Engineer: The target is the Ada DNA repair metal-binding domain-containing protein from Pontibacterium.

Target sequence: MPSIQEMREAVKKRDASMDGLFFYGVVTTGIVCKPSCSSRSAKPENLRFFADMEAASIVGFRPCKRCQPA

Starting nanobody, numbered sequentially along its chain: QVQLQESGGGLVQAGGSLRLSCAKSGRTDGISSVGWFRQAPGKEREFVAAIRWSTGRTNYADSVKGRFTILRDKGMNTAYLQMNSLEPEDTAVYYCAAVFEIEPGFYLPGFWGQGTQVTVSS

Co-folded model of the target and the binder:
Amino acid sequence: MPSIQEMREAVKKRDASMDGLFFYGVVTTGIVCKPSCSSRSAKPENLRFFADMEAASIVGFRPCKRCQPA
Amino acid sequence: QVQLQESGGGLVQAGGSLRLSCAKSGRTDGISSVGWFRQAPGKEREFVAAIRWSTGRTNYADSVKGRFTILRDKGMNTAYLQMNSLEPEDTAVYYCAAVFEIEPGFYLPGFWGQGTQVTVSS
């Protein structure tokens, strides 16, 4: 799993080379995405980082229909 | 390290009820949430229910809403899954999982139990 700073940068850049290495959830929507997702940018403080989709589900996030991270 | 022990599985007729337990032991500090997944033969593992450990807030898969209830007992370090109105489609191995939050907003992969078989006969 990348460092928190690396994950924040990957999400900011929509870096597809990071897809599958981690997932991010947006607290304001309850949605979990892959790094390359084309959805609107969220503020950094609203991001949560997960090593896998199962962890995201247990914490209460649901998969993005747009990027289909699962 | 943390250990999870599931119990309560078995054979039950359609329309019946079962209660699963997931006892946590070892290093349980920092567990943010506990949940249940299930995997039927030939299917992918699917989410069932989860509970936030500190608040008791729950979330459920649509397929089980209104029939299953997840509960926790903080004193016993145990989560429960009360399964009512069971259907043959609920037949699966049920897995308990726990998720640690090691820093605000940074979650480790889930720790998993070994699973318990639930079989619902028609």

Analyst: Every structure and outcome here is computed rather than measured, with each effect drawn from comparing predicted interfaces.

Engineer: How does Gly110 to Val, in the binder's CDR3, alter recognition of the target?

Analyst: Predicted recognition worsens greatly, so the starting sequence remains the working design. Gly110 only grazes target Asp52, and the variant has no reliable pose. The loop may need glycine's small size or backbone freedom.

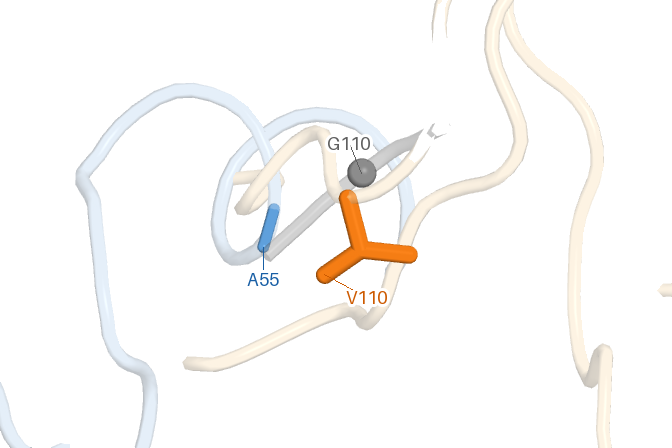
Binder Gly110 to Val, overlaid on the earlier pose near target Ala55, with the old side chain gray, the new one orange and target residues blue. Dashes in these pictures mark polar contacts in a single prediction; a bond that most other predictions lack is treated as absent in the text.

Engineer: Does the Gly105 to Leu variant, also in CDR3, hold the target more tightly?

Analyst: Seemingly not; its predicted grip stays similar, and Gly105 stays. Both residues form a backbone-to-backbone hydrogen bond with target Phe49, which needs no particular side chain. Leucine adds contact with target Arg48, and binder Phe106 reaches target Phe50 and Ala51, without evident benefit.

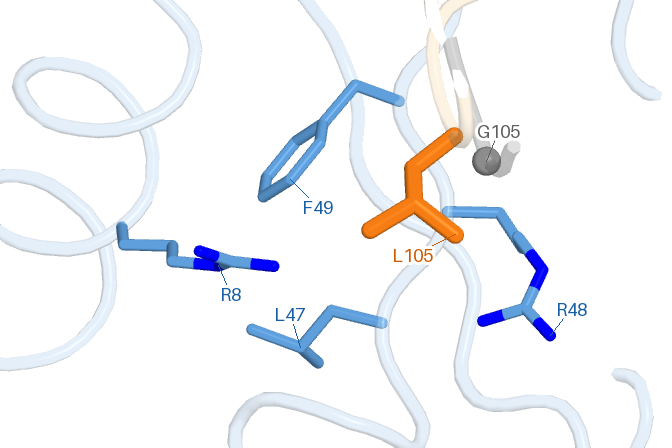
Binder Gly105 to Leu, with target Arg8, Leu47, Arg48 and Phe49.

Engineer: Will Asn59 to Asp in CDR2, together with Gly110 to Glu, bind worse?

Analyst: Yes, far worse in the prediction, so neither is kept. Binder Asn59 hydrogen-bonds to the backbone of target Ser57, while binder Gly110 lies by target Asp52. The variant cannot be placed reliably. Losing the amide donor or putting an acid near Asp52 could each be responsible.

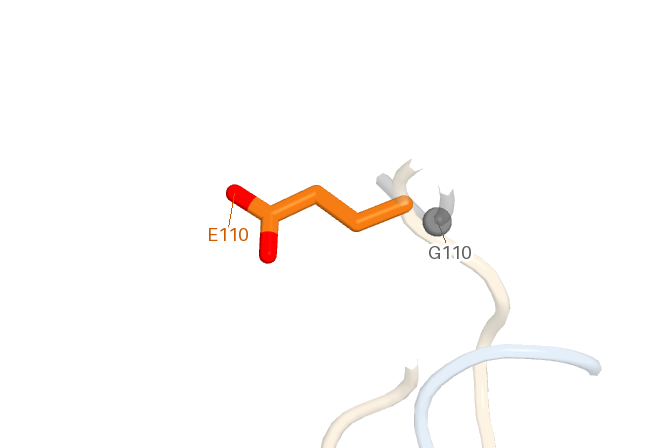
Binder Gly110 to Glu, overlaid on the earlier pose, with no target residue close enough to draw.

Engineer: Rate Ser33 to Asn in CDR1: helps, hurts, or neutral?

Analyst: It is predicted to help, and joins the working design. Serine rests against target Ile58; the longer asparagine touches both Ile58 and Val59 on that helix. Binder Phe47 also gains contact with Ile58, so the benefit may come from covering this hydrophobic patch more fully.

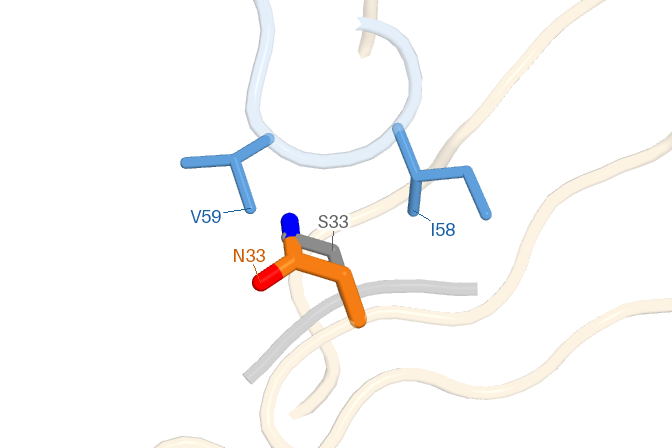
Binder Ser33 to Asn, with target Ile58 and Val59.

Engineer: How do Phe106 to Asp and Tyr107 to Asn, together in CDR3, alter recognition?

Analyst: Modelled recognition worsens greatly, and both are dropped. Phe106 nestles against target Met1, Ile4, Met7 and Phe49, whereas aspartate only brushes Phe49. Tyr107 lies against target Arg48, Phe50 and Val59 and pairs its backbone with Phe49 and Ala51; asparagine contacts just Met1.

The pose shifts, and binder Gly105 loses its backbone bond, though binder Asn33 gains a bond to the backbone of target Ile58. Small polar groups probably suit this greasy surface poorly, but the two effects cannot be separated.

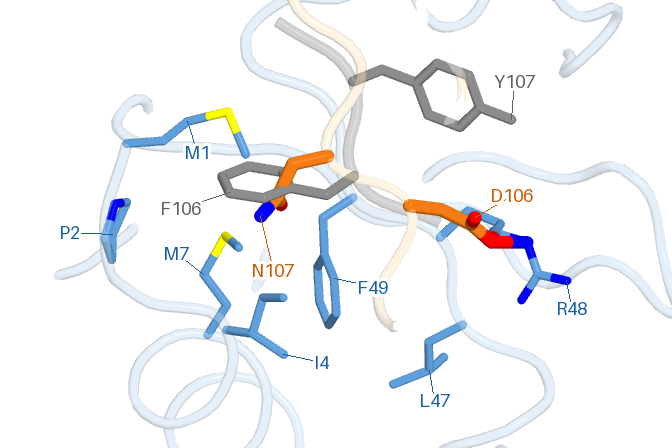
Binder Phe106 to Asp and Tyr107 to Asn, with target residues including Met1, Ile4, Met7, Arg48 and Phe49.

Engineer: Does combining Asn59 to Glu with Phe106 to Gly give a tighter hold?

Analyst: Seemingly not; the predicted grip loosens, so neither carries forward. Glutamate keeps asparagine's contact with target Gly60 but loses the hydrogen bond to target Ser57. Glycine, with no ring to bury, only skims target Met1, Ile4 and Phe49. Either loss could matter.

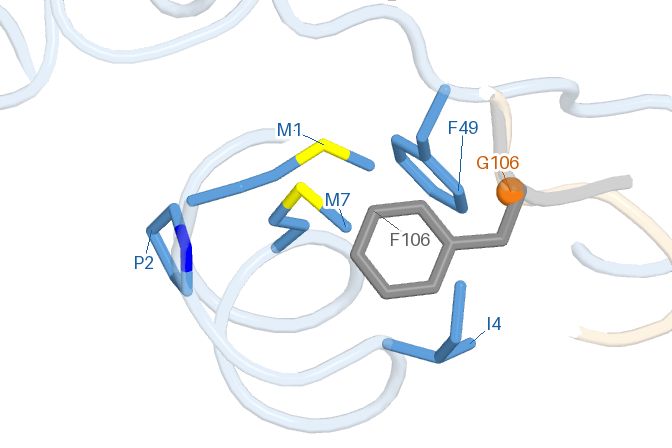
Binder Phe106 to Gly, with target Met1, Pro2, Ile4, Met7 and Phe49.

Engineer: Is Phe106 to Val alone going to bind worse?

Analyst: Yes, it is predicted to be far worse, and Phe106 stays. The ring spans target Met1, Ile4, Met7 and Phe49, while the valine variant finds no dependable pose in this working design. That leaves no new contacts to explain the result.

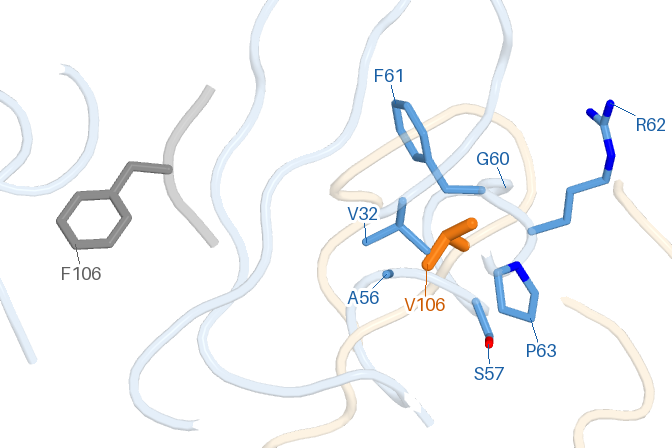
Binder Phe106 to Val, overlaid on the earlier pose, with target residues including Ser57, Gly60, Phe61 and Arg62.

Engineer: Rate Pro109 to Lys in CDR3: helps, hurts, or neutral?

Analyst: It helps greatly in the prediction and is kept. Proline sits against target Ala51 and Asp52. Lysine instead lies along target Glu54 and hydrogen-bonds to Asp52 through its backbone, while binder Phe106 gains target Phe50 and Ala51. Proline lacks a backbone NH, so supplying that donor plausibly matters. Positive charge may also suit this acidic stretch, though no salt bridge appears.

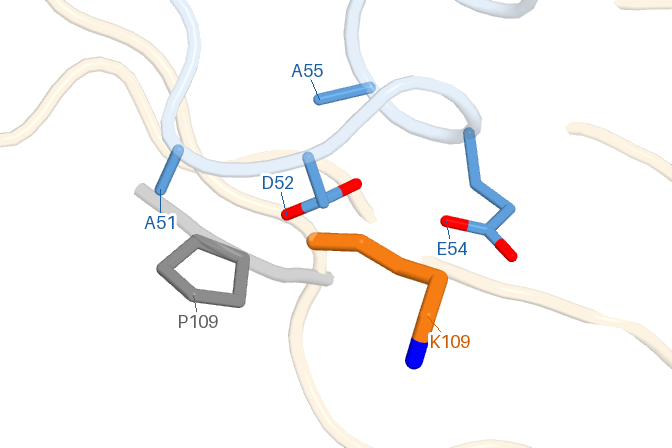
Binder Pro109 to Lys, with target Ala51, Asp52, Glu54 and Ala55.

Engineer: With Lys109 beside it, how does Gly110 to Val alter recognition?

Analyst: Predicted recognition again worsens greatly, so Gly110 stays. Glycine now has no lasting target contact. Valine touches target Asp52 and Ala55, its backbone bonds to Asp52, and binder Arg45 forms a salt bridge with target Glu54. However, binder Phe106 loses target Phe50 and Ala51, and binder Tyr107 loses target Arg48. Glycine may be what lets the rest of the loop settle.

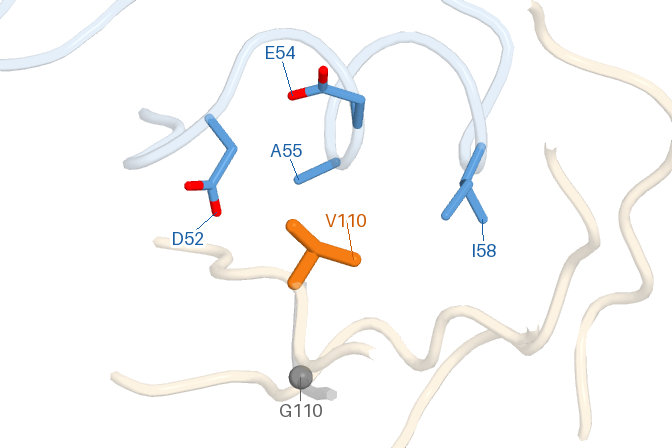
Binder Gly110 to Val, with target Asp52, Glu54, Ala55 and Ile58.

Engineer: Does Asp29 to Ser in CDR1 tighten the hold?

Analyst: Seemingly not; the computed grip stays similar, and Asp29 remains. Neither residue consistently touches the target, which probably explains why removing the charge matters little.

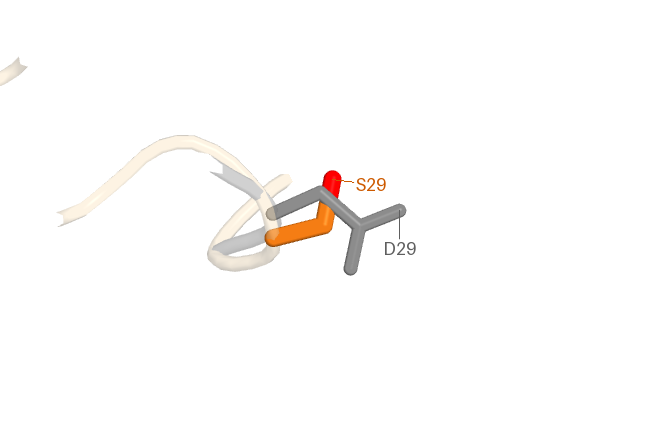
Binder Asp29 to Ser, with no target residue close enough to draw.

Engineer: Is the Ala50 to Tyr variant, in CDR2, going to bind worse?

Analyst: Yes, predicted binding is worse, so Ala50 stays. Alanine fits against target Ile58, whereas tyrosine merely grazes target Val59. Binder Asn33 loses both of those residues, and binder Phe37 loses target Glu54. Despite new contacts from binder Ala97, Val99 and Trp112, the bulky ring seems to disturb how the helix sits.

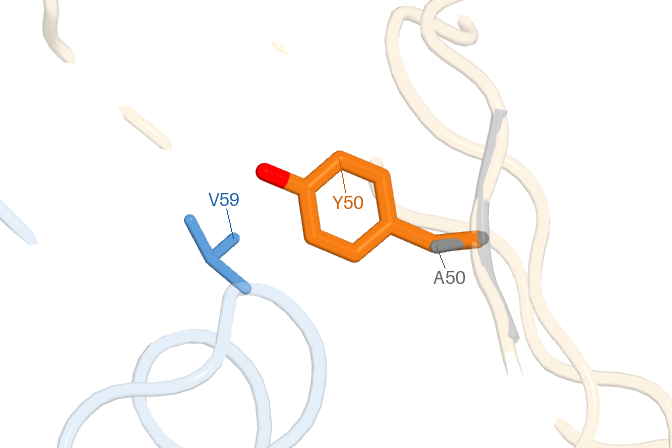
Binder Ala50 to Tyr near target Val59, with the earlier binder overlaid on the new pose.

Engineer: Rate Phe106 to Met: helps, hurts, or neutral?

Analyst: It is predicted to hurt and is dropped. Methionine keeps the contacts with target Met1, Ile4 and Met7 but loses Phe49, Phe50 and Ala51. Being hydrophobic is apparently not enough; reaching the target strand at Phe49 may matter too.

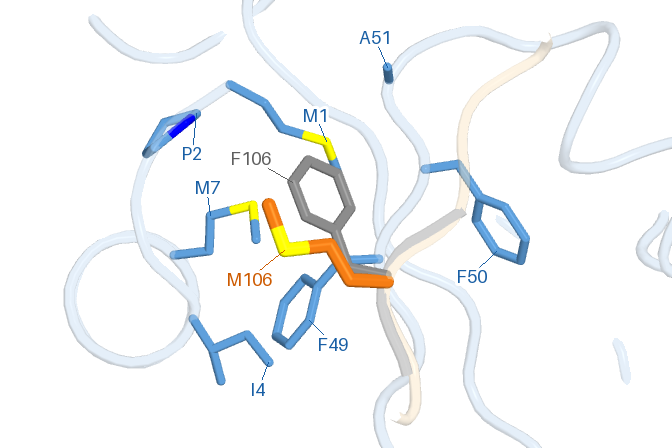
Binder Phe106 to Met, with target residues including Met1, Ile4, Met7, Phe49, Phe50 and Ala51.

Engineer: How do Asn33 to Tyr and Gly35 to Ser, together in CDR1, alter recognition?

Analyst: Predicted recognition is essentially unchanged, and neither is kept. Tyrosine retains target Val59 but gives up Ile58. Serine touches Ile58 and bonds to its backbone, where glycine hardly reached. Binder Phe37 and Phe47 also swap contacts around the helix, so gains and losses may cancel.

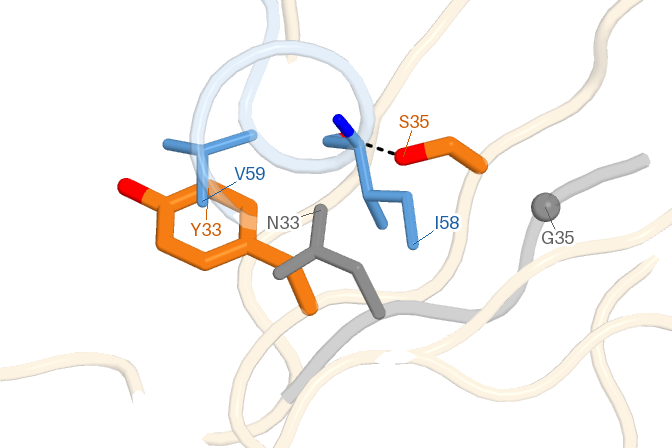
Binder Asn33 to Tyr and Gly35 to Ser, with target Ile58 and Val59.

Engineer: Does Ile31 to Val in CDR1, combined with Phe106 to Val, hold more tightly?

Analyst: Seemingly yes; predicted binding improves, and both enter the working design. Position 31 has no lasting target contact before or after. Val106 retains target Met1, Ile4, Met7 and Phe49 but loses Phe50 and Ala51, and binder Glu103 loses target Ile4.

These contacts don't explain the gain, and neither mutation can take sole credit. Val106 fared far worse in an earlier step, without Lys109 or Val31, so its effect appears to depend on the surrounding sequence.

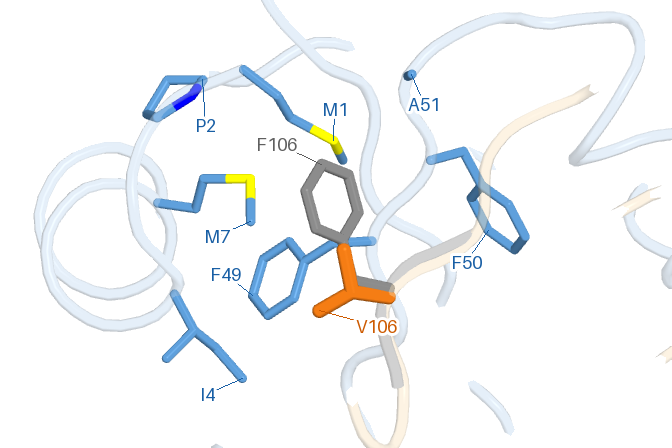
Binder Phe106 to Val, with target residues including Met1, Ile4, Met7 and Phe49.

Engineer: Is the Asn33 to Ile variant going to bind worse?

Analyst: Yes, far worse by prediction, so Asn33 stays. Asparagine contacts target Ile58 and Val59, while isoleucine scarcely reaches Val59. Binder Phe37 and Phe47 lose helix contacts as binder Ala97, Val99 and Trp112 gain others. A hydrophobic residue might seem suited to this patch, but branching close to the backbone may spoil the fit.

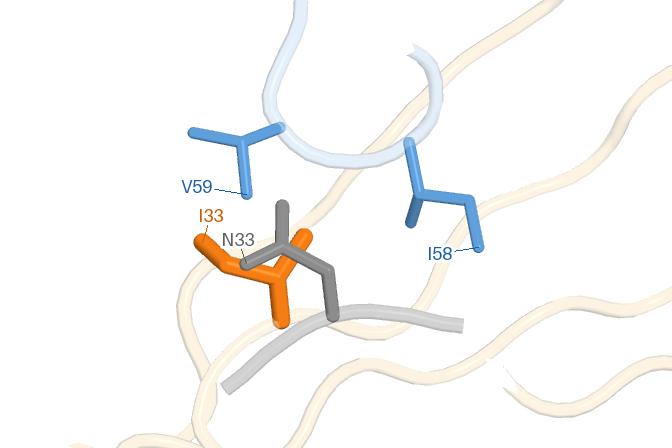
Binder Asn33 to Ile, with target Ile58 and Val59.

Engineer: Rate Val34 to Ile in CDR1: helps, hurts, or neutral?

Analyst: Neutral in the prediction, and Val34 remains. Both residues only brush target Ile58, so the extra carbon seems to add nothing to the interface.

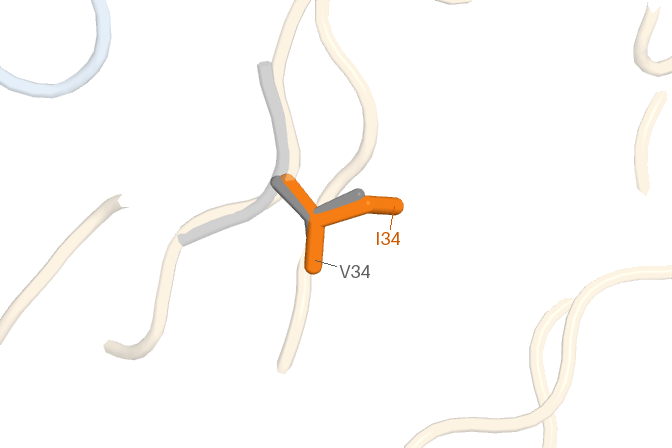
Binder Val34 to Ile, with no target residue close enough to draw.

Engineer: How do Asn33 to Glu and Val34 to Lys together alter recognition?

Analyst: Modelled recognition worsens greatly, and both are dropped. Position 33 loses target Ile58 and Val59, position 34 loses its faint touch on Ile58, and binder Lys109 loses its bond to target Asp52. Charges may be unwelcome beside this hydrophobic patch, or lysine may disturb the nanobody's own packing; this step cannot tell which.

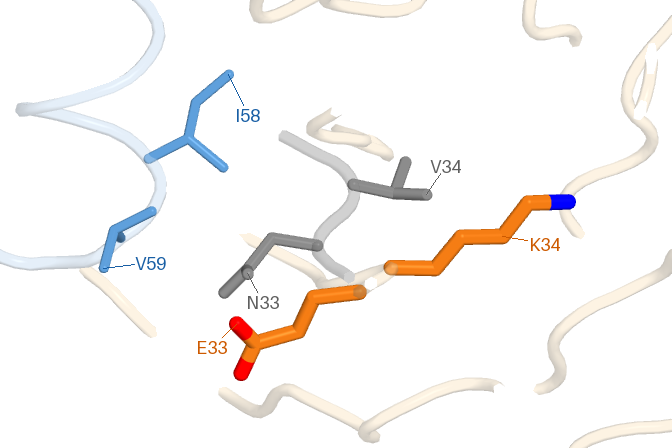
Binder Asn33 to Glu and Val34 to Lys, with target Ile58 and Val59.

Engineer: Which design comes out best overall?

Analyst: The one carrying Ile31 to Val, Ser33 to Asn, Phe106 to Val and Pro109 to Lys. It is predicted to bind far better than the start, with a confidently modelled interface.

Its sequence: QVQLQESGGGLVQAGGSLRLSCAKSGRTDGVSNVGWFRQAPGKEREFVAAIRWSTGRTNYADSVKGRFTILRDKGMNTAYLQMNSLEPEDTAVYYCAAVFEIEPGVYLKGFWGQGTQVTVSS

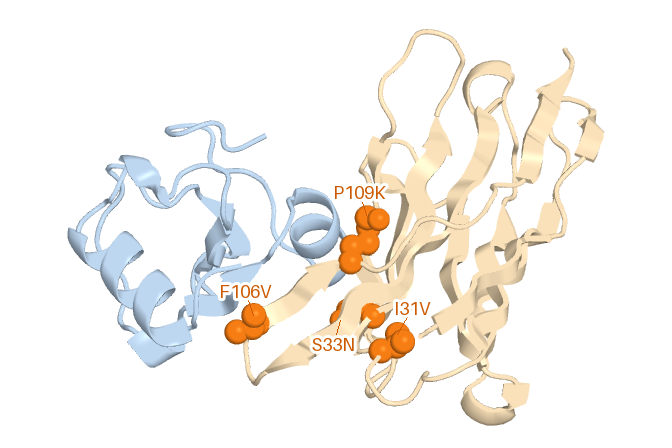
The whole final complex, with the target pale blue, the binder pale orange and side chains that differ from the start as orange spheres.

Engineer: What does this target want from a binder?

Analyst: The predictions favor close cover of the target helix around Ile58 and Val59, with asparagine at binder position 33 and a small alanine at 50. Binder Phe37, Phe47, Val99 and Trp112 also line that helix, and binder Asn59 bonds to its backbone.

In CDR3, the favored design pairs the backbones of Gly105 and Tyr107 with the target strand around Phe49 and keeps the tyrosine ring. Binder position 106 suits a hydrophobic side chain reaching target Met1, Ile4, Met7 and Phe49: phenylalanine or, depending on the surrounding sequence, valine. Lysine is favored at binder position 109, where its backbone bonds to target Asp52, followed by glycine at 110.

On the binder, the predictions argue against valine at 110, tyrosine at 50, isoleucine at 33 and methionine at 106. From paired mutations only, they also disfavor small polar residues at 106 and 107, charges at 33 and 34, and acids at 59. Added contacts alone do not promise a better predicted fit, especially when they displace existing ones.